# Designing a minibinder for LptE

The target is the LPS-assembly lipoprotein LptE from Nitrosococcus. Its site is largely helical, bordered by strand and loop residues, and mixes charged and hydrophobic side chains.

Target sequence: MVRQWLGRAALFSLLLLAGCGFHLRGDTQLSPLLERTYLQGVVPYSDLGVGLKRSLEAYGVTVTSVPAEASAILSVTYNQLQRQVLSVGATGKVQEYALKYVLQFQVTNPKGEILLPSQQLELMREYQFDERSVLSAGEQEALLREVLQEEMVQQILWRLEALPPTLNG

Starting binder, 69 residues: NKILYEIIKEITPKILEFIRENGKKSKEAVKIAHKALKTLLRIARSAGDREAEKLAIEGKSDILKEIMA

Computed backbone of the complex, before any changes:
Amino acid sequence: MVRQWLGRAALFSLLLLAGCGFHLRGDTQLSPLLERTYLQGVVPYSDLGVGLKRSLEAYGVTVTSVPAEASAILSVTYNQLQRQVLSVGATGKVQEYALKYVLQFQVTNPKGEILLPSQQLELMREYQFDERSVLSAGEQEALLREVLQEEMVQQILWRLEALPPTLNG
Amino acid sequence: NKILYEIIKEITPKILEFIRENGKKSKEAVKIAHKALKTLLRIARSAGDREAEKLAIEGKSDILKEIMA
Repeated sequence: MVRQWLGRAALFSLLLLAGCGFHLRGDTQLSPLLERTYLQGVVPYSDLGVGLKRSLEAYGVTVTSVPAEASAILSVTYNQLQRQVLSVGATGKVQEYALKYVLQFQVTNPKGEILLPSQQLELMREYQFDERSVLSAGEQEALLREVLQEEMVQQILWRLEALPPTLNG
Repeated sequence: NKILYEIIKEITPKILEFIRENGKKSKEAVKIAHKALKTLLRIARSAGDREAEKLAIEGKSDILKEIMA
């Protein structure tokens, strides 16, 4: 019985040592310049706004609703997701579409200094309309729009990784 | 976080196979597969695992490509 208690105490002590701040952060951390970020030019409850907030928070950024508290202002200055017709069949029906997502953003501090110069991002997905699909054309488009918006959030975060730890660049 | 990346890497091909077998016949199968990958994406983003997030987004794109093909 005494040896079992000694083994349990040793295991418990090992667990206490292991508990000193195990963080599951990836290799990528965002610049401290983004510590408190205000989002500008984004509708807060839009898919883009929700996605950006969630992703920034996962990387340790506090997304503030108060510009005066911000260390950085992420401004989306252009945000257009458009459907384009690519081809029309012999019967006059549309055969192919493209969804094109163009977004521009920049990062400044509250003093107006540029932390990240304007970035232009462009994503495109081509698709064919298939009348035999169990999904309507509208349903297919809605799912594809969702993927493009998710990819846009990912692309914005990758561009933010280019920010230096300080303004000396 | 490599555990989450490995989970998504293992599950995505199974979801793709499920879509190949069911996705052109059943709207419900499409909804299930889409929701599964959307959930995996949310988990990857919450964990801050960029590589897992990329893999989940690629998986969603592949599933939609299969449905639309």

All structures here are predicted, and every verdict on binding is computed from them rather than measured. Each trial alters the baseline, the best design so far, and only improvements carry forward. Residues belong to the binder unless marked as the target's or LptE's.

## 1. M68→F

What does an aromatic ring do at this helix 3 position?

Result: M68→F is predicted to be harmful. Both side chains rest against target Y127, Q140 and L144, so the contacts leave the loss unexplained. Flexible methionine may fit better than a rigid ring.

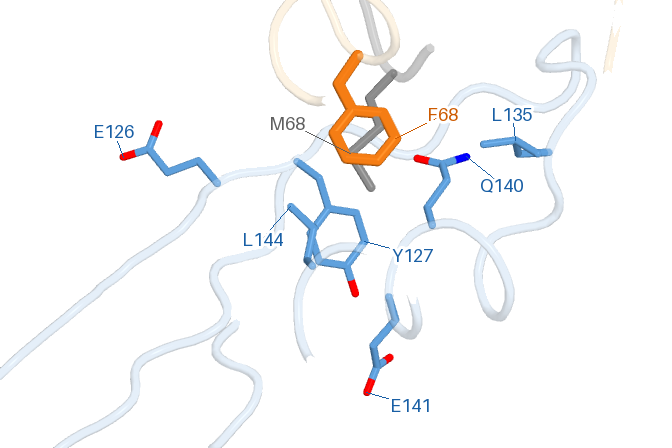
M68→F, with the old side chain gray, the new orange, and target residues including Y127, Q140 and L144 blue. Dashes in these pictures mark polar contacts in a single prediction; the text follows the consensus of the predictions, so the two can differ.

## 2. H34→R

How does arginine compare with histidine in helix 2?

Result: The prediction for H34→R is very harmful. H34 lies against target L143 and hydrogen-bonds to target E146, whereas the variant cannot be placed reliably. Arginine may be too long for that arrangement, despite its complementary charge.

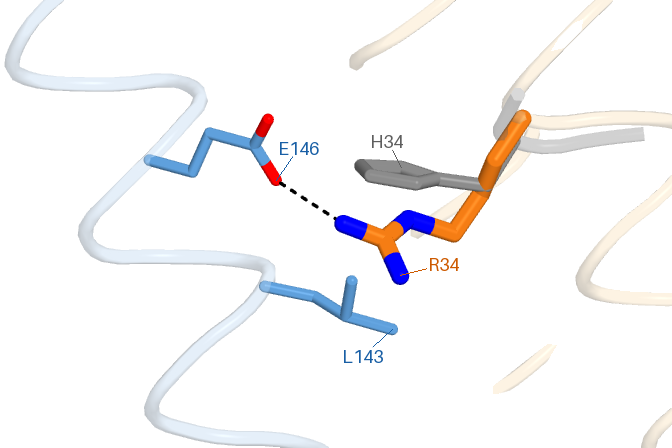
H34→R beside target L143 and E146.

## 3. S61→K and A69→Q

What follows from lengthening side chains in helix 3 and at the C-terminus?

Result: The pair is predicted to be harmless but is not kept. Position 61 trades a hydrogen bond to target R125 for a salt bridge with target E151 and packing against target V147. Repulsion from LptE's nearby R125 may cancel the gain. Position 69 only grazes target D130 either way.

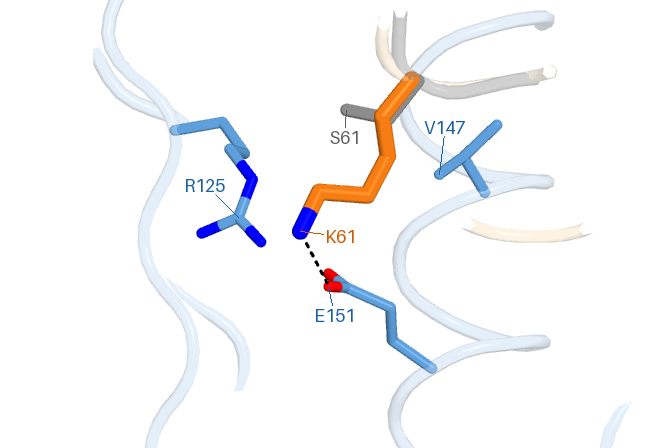
S61→K near target R125, V147 and E151, with the old binder overlaid on the new pose.

## 4. K27→E and K38→R

What if one helix 2 lysine turns acidic and another becomes arginine?

Result: Together they are predicted to be harmless, and the baseline stands. E27 still touches LptE's L135 but loses its V134 and faces the like charge of its E139. K31 takes over the salt bridge to that glutamate, perhaps compensating, while R38 preserves the bridge to target E146.

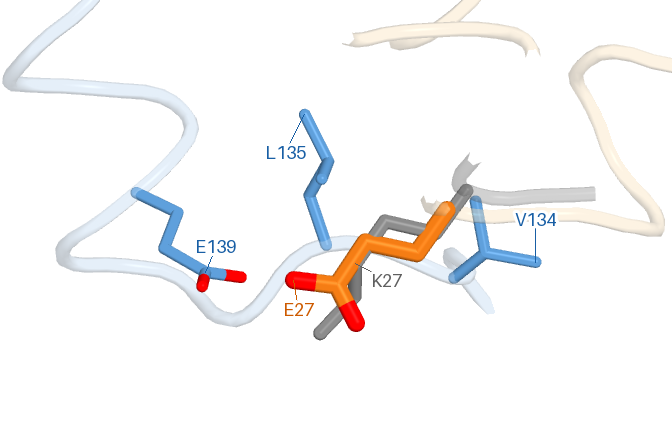
K27→E beside target V134, L135 and E139.

## 5. N1→E and K27→N

How does an acidic first residue combine with a neutral position 27?

Result: This combination is predicted to be harmful. N1 has no stable target contact, K27 supplies packing and a salt bridge, and the variant's placement is uncertain. Losing K27 might matter, but trial 4 tolerates that, and neither substitution is isolated.

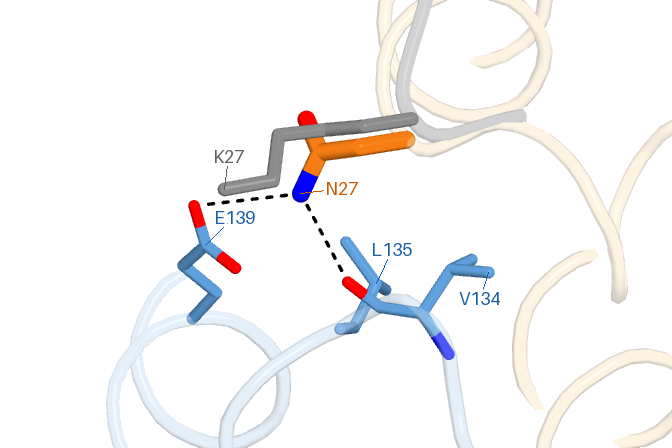
K27→N beside target V134, L135 and E139.

## 6. S46→D and G48→P

What do aspartate late in helix 2 and proline in the following loop do?

Result: They are predicted to be helpful, and both enter the baseline. G48 only skims target Y59, whereas P48 packs against it and may also stiffen the loop. D46, like serine, brushes target A58, and it now approaches the oppositely charged target R54. Either substitution could be responsible.

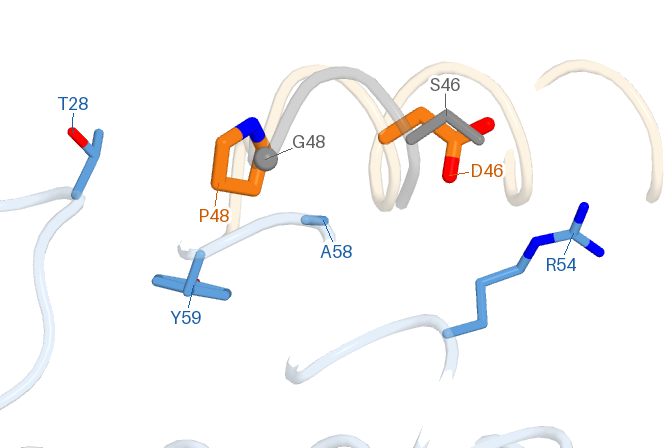
G48→P and S46→D with target T28, R54, A58 and Y59.

## 7. K60→R and M68→F

How does helix 3 respond to two bulkier side chains?

Result: The predicted effect is very harmful, with no dependable bound model. In the baseline, K60 bridges target E146 and E150 and lies against target V147. Arginine may disturb that geometry, but M68→F is already unfavorable alone in trial 1, so its partner's share is unknown.

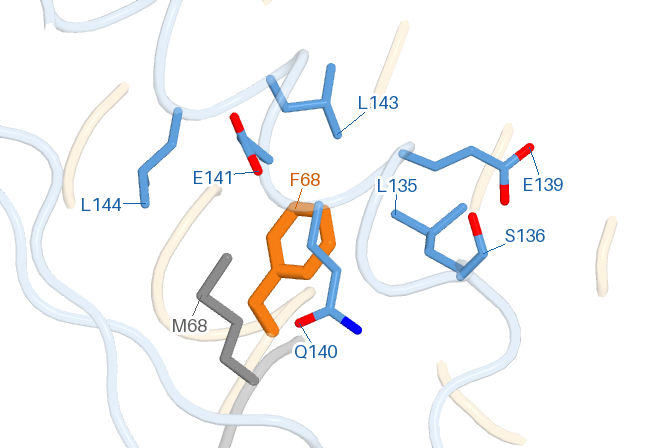
M68→F overlaid on the baseline pose, near target residues including Q140, L143 and L144.

## 8. P48→M and K54→T

What happens with methionine in the loop and threonine in helix 3?

Result: These substitutions are predicted to be very harmful. P48 sits against target Y59 and K54 lightly touches target Q154, but their replacements cannot be located confidently. A looser loop or threonine's weak helix preference could contribute.

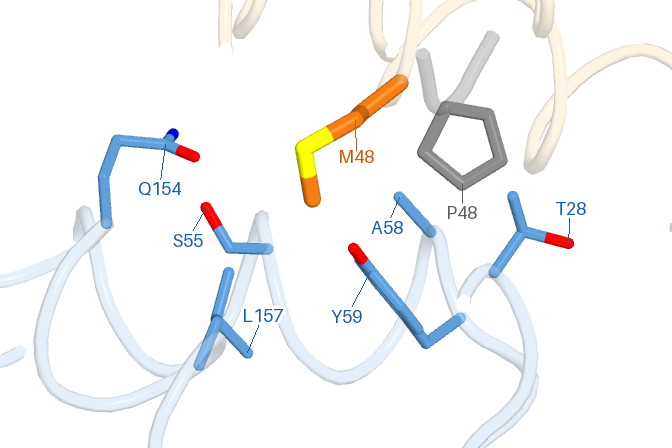
P48→M among target residues including S55, A58 and Y59.

## 9. R50→K

How does lysine compare with arginine early in helix 3?

Result: Although it conserves charge, R50→K is predicted to be very harmful. R50 hydrogen-bonds to target Y59, lies against target L157 and W158, and pairs with target E161. Lysine keeps the salt bridge and touches the tyrosine, but loses the hydrogen bond and the leucine and tryptophan contacts. Arginine's flat guanidinium group apparently offers more than charge.

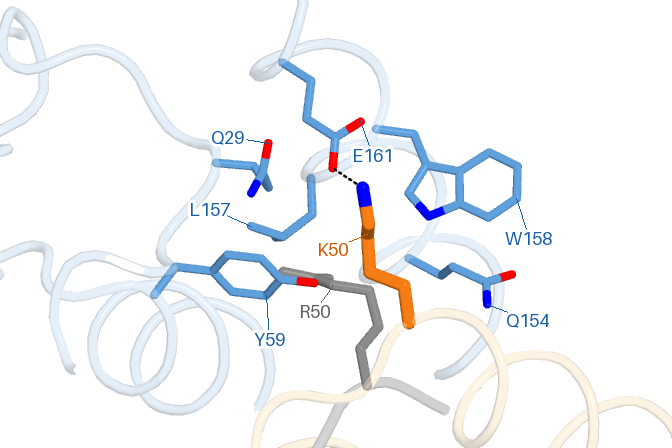
R50→K among target residues including Y59, L157, W158 and E161.

## 10. K14→E

What does reversing a charge in helix 1 do?

Result: K14→E is predicted to be very harmful, leaving the binding mode unresolved. K14 has no consistent target contact, so the interface offers no explanation. An effect on the binder's fold or overall charge is possible.

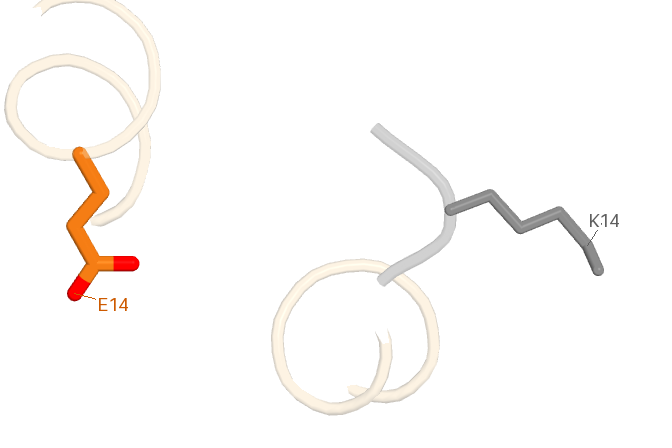
K14→E overlaid on the baseline pose, with no target residue close enough to draw.

## 11. R45→S and R50→M

What if two arginines become uncharged?

Result: The pair is predicted to be very harmful, and no reliable complex emerges. R45, in helix 2, makes only glancing contacts here, including target S55 and E150. Methionine cannot reproduce R50's polar bonds, a plausible cause given trial 9, though R45→S may contribute.

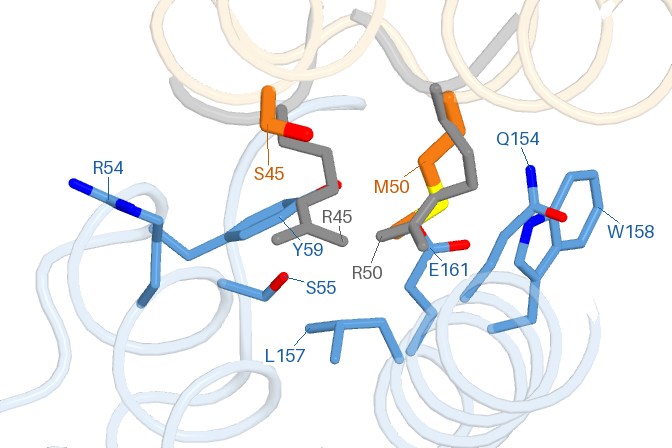
R45→S and R50→M overlaid on the baseline pose, near target residues including S55, Y59 and E161.

## 12. K24→I and K38→R

How does a loop isoleucine combine with arginine in helix 2?

Result: Very harmful is the prediction, with the variant's position uncertain. K24 just reaches target V134, while K38 forms a salt bridge with target E146. Tolerance of K38→R in trial 4 points toward K24→I, but the background differs.

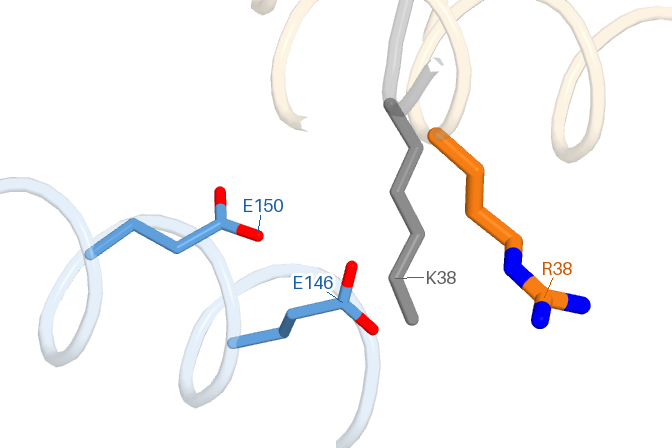
K38→R overlaid on the baseline pose, beside target E146 and E150.

## 13. R45→E and I57→E

What comes of adding a glutamate to each of helices 2 and 3?

Result: Doing so is predicted to be very harmful. I57 nestles against target E150, E151 and Q154, and R45 also borders target E150. The new contacts cannot be trusted, but repulsion from this acidic patch is a reasonable inference.

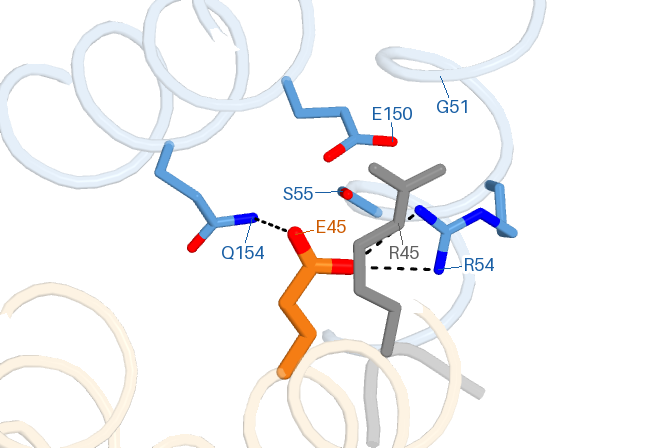
R45→E near target residues including R54, S55 and E150.

## 14. K25→F and H34→K

What do a loop phenylalanine and a helix 2 lysine do together?

Result: They are predicted to be very harmful, giving no convincing docked arrangement. K25 scarcely meets target V134, whereas H34 engages target L143 and E146. As in trial 2, a long cation may replace histidine poorly, although K25→F is not tested alone.

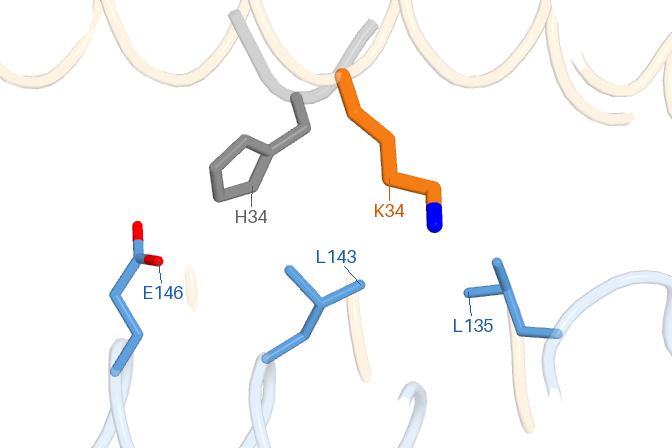
H34→K overlaid on the baseline pose, beside target L135, L143 and E146.

## 15. A69→Q

What does a C-terminal glutamine do alone?

Result: A69→Q is predicted to be harmless, with no gain, so alanine stays. Both residues make only marginal contact with target D130, which may explain the indifference.

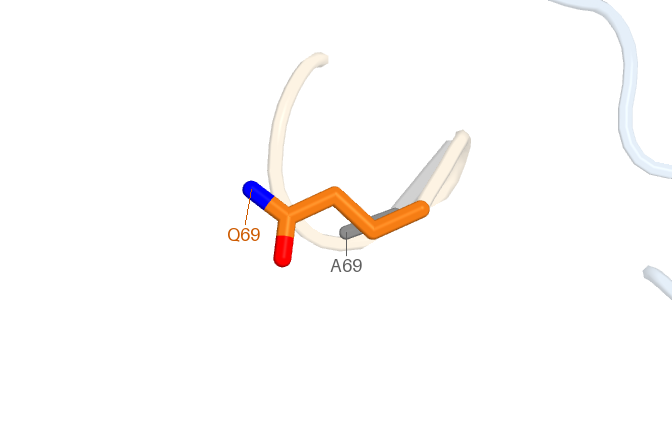
A69→Q, with no target residue close enough to draw.

## 16. N1→S

How does serine fare at the N-terminus?

Result: N1→S is predicted to be helpful and joins the baseline. Neither residue contacts the target steadily, so direct contacts do not explain the gain.

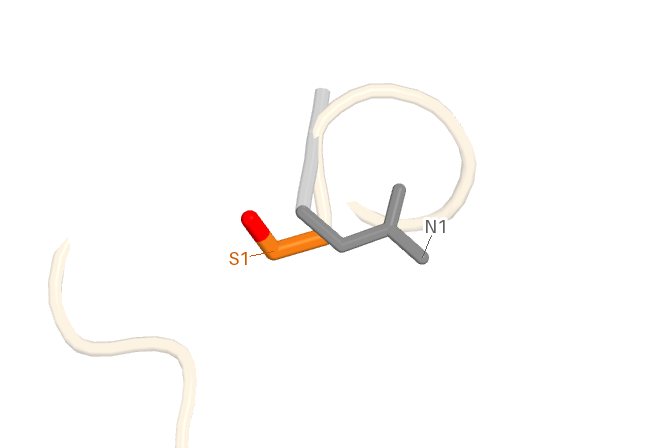
N1→S, with no target residue within drawing range.

## What this target wants

The best design carries N1→S, S46→D and G48→P, and its predicted interface is confident and far better than the starting one.

Final sequence: SKILYEIIKEITPKILEFIRENGKKSKEAVKIAHKALKTLLRIARDAPDREAEKLAIEGKSDILKEIMA

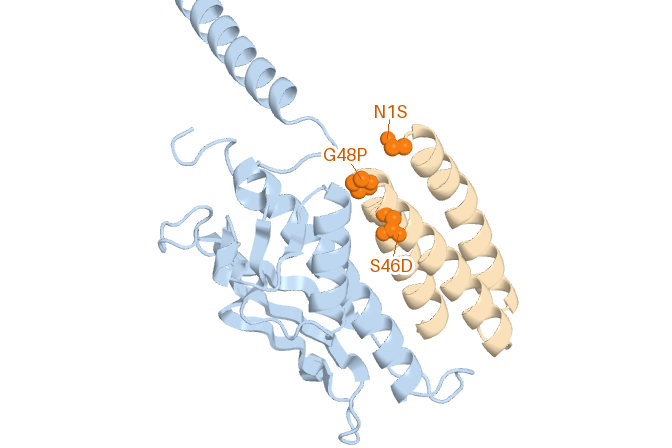
The final complex, with the target pale blue, the binder pale orange, and side chains differing from the start as orange spheres.

The predictions favor lysines facing LptE's acids: K38 and K60 at target E146, with K60 also reaching target E150. In the final model K24 pairs with target D130, and K27, which appears replaceable in some settings, with target E139.

They also favor nonpolar packing: V30 against target L135, I57 along target E150, E151 and Q154, L64 against target L143, L144 and V147, and flexible M68 beside target Y127. V30 and L64 are never varied, so their support comes from contacts alone.

Shape appears to matter at H34, whose compact ring meets target L143 and E146, and at R50, which links target Y59 and E161. Nearby, D46 and P48 are favored as a pair, with the final model showing a salt bridge to target R54 and proline against target A58 and Y59.

The predictions argue against long cations at 34, lysine at 50, phenylalanine at 68, and paired acids at 45 and 57. They also disfavor glutamate at 14, so a position without target contacts is not automatically free to change.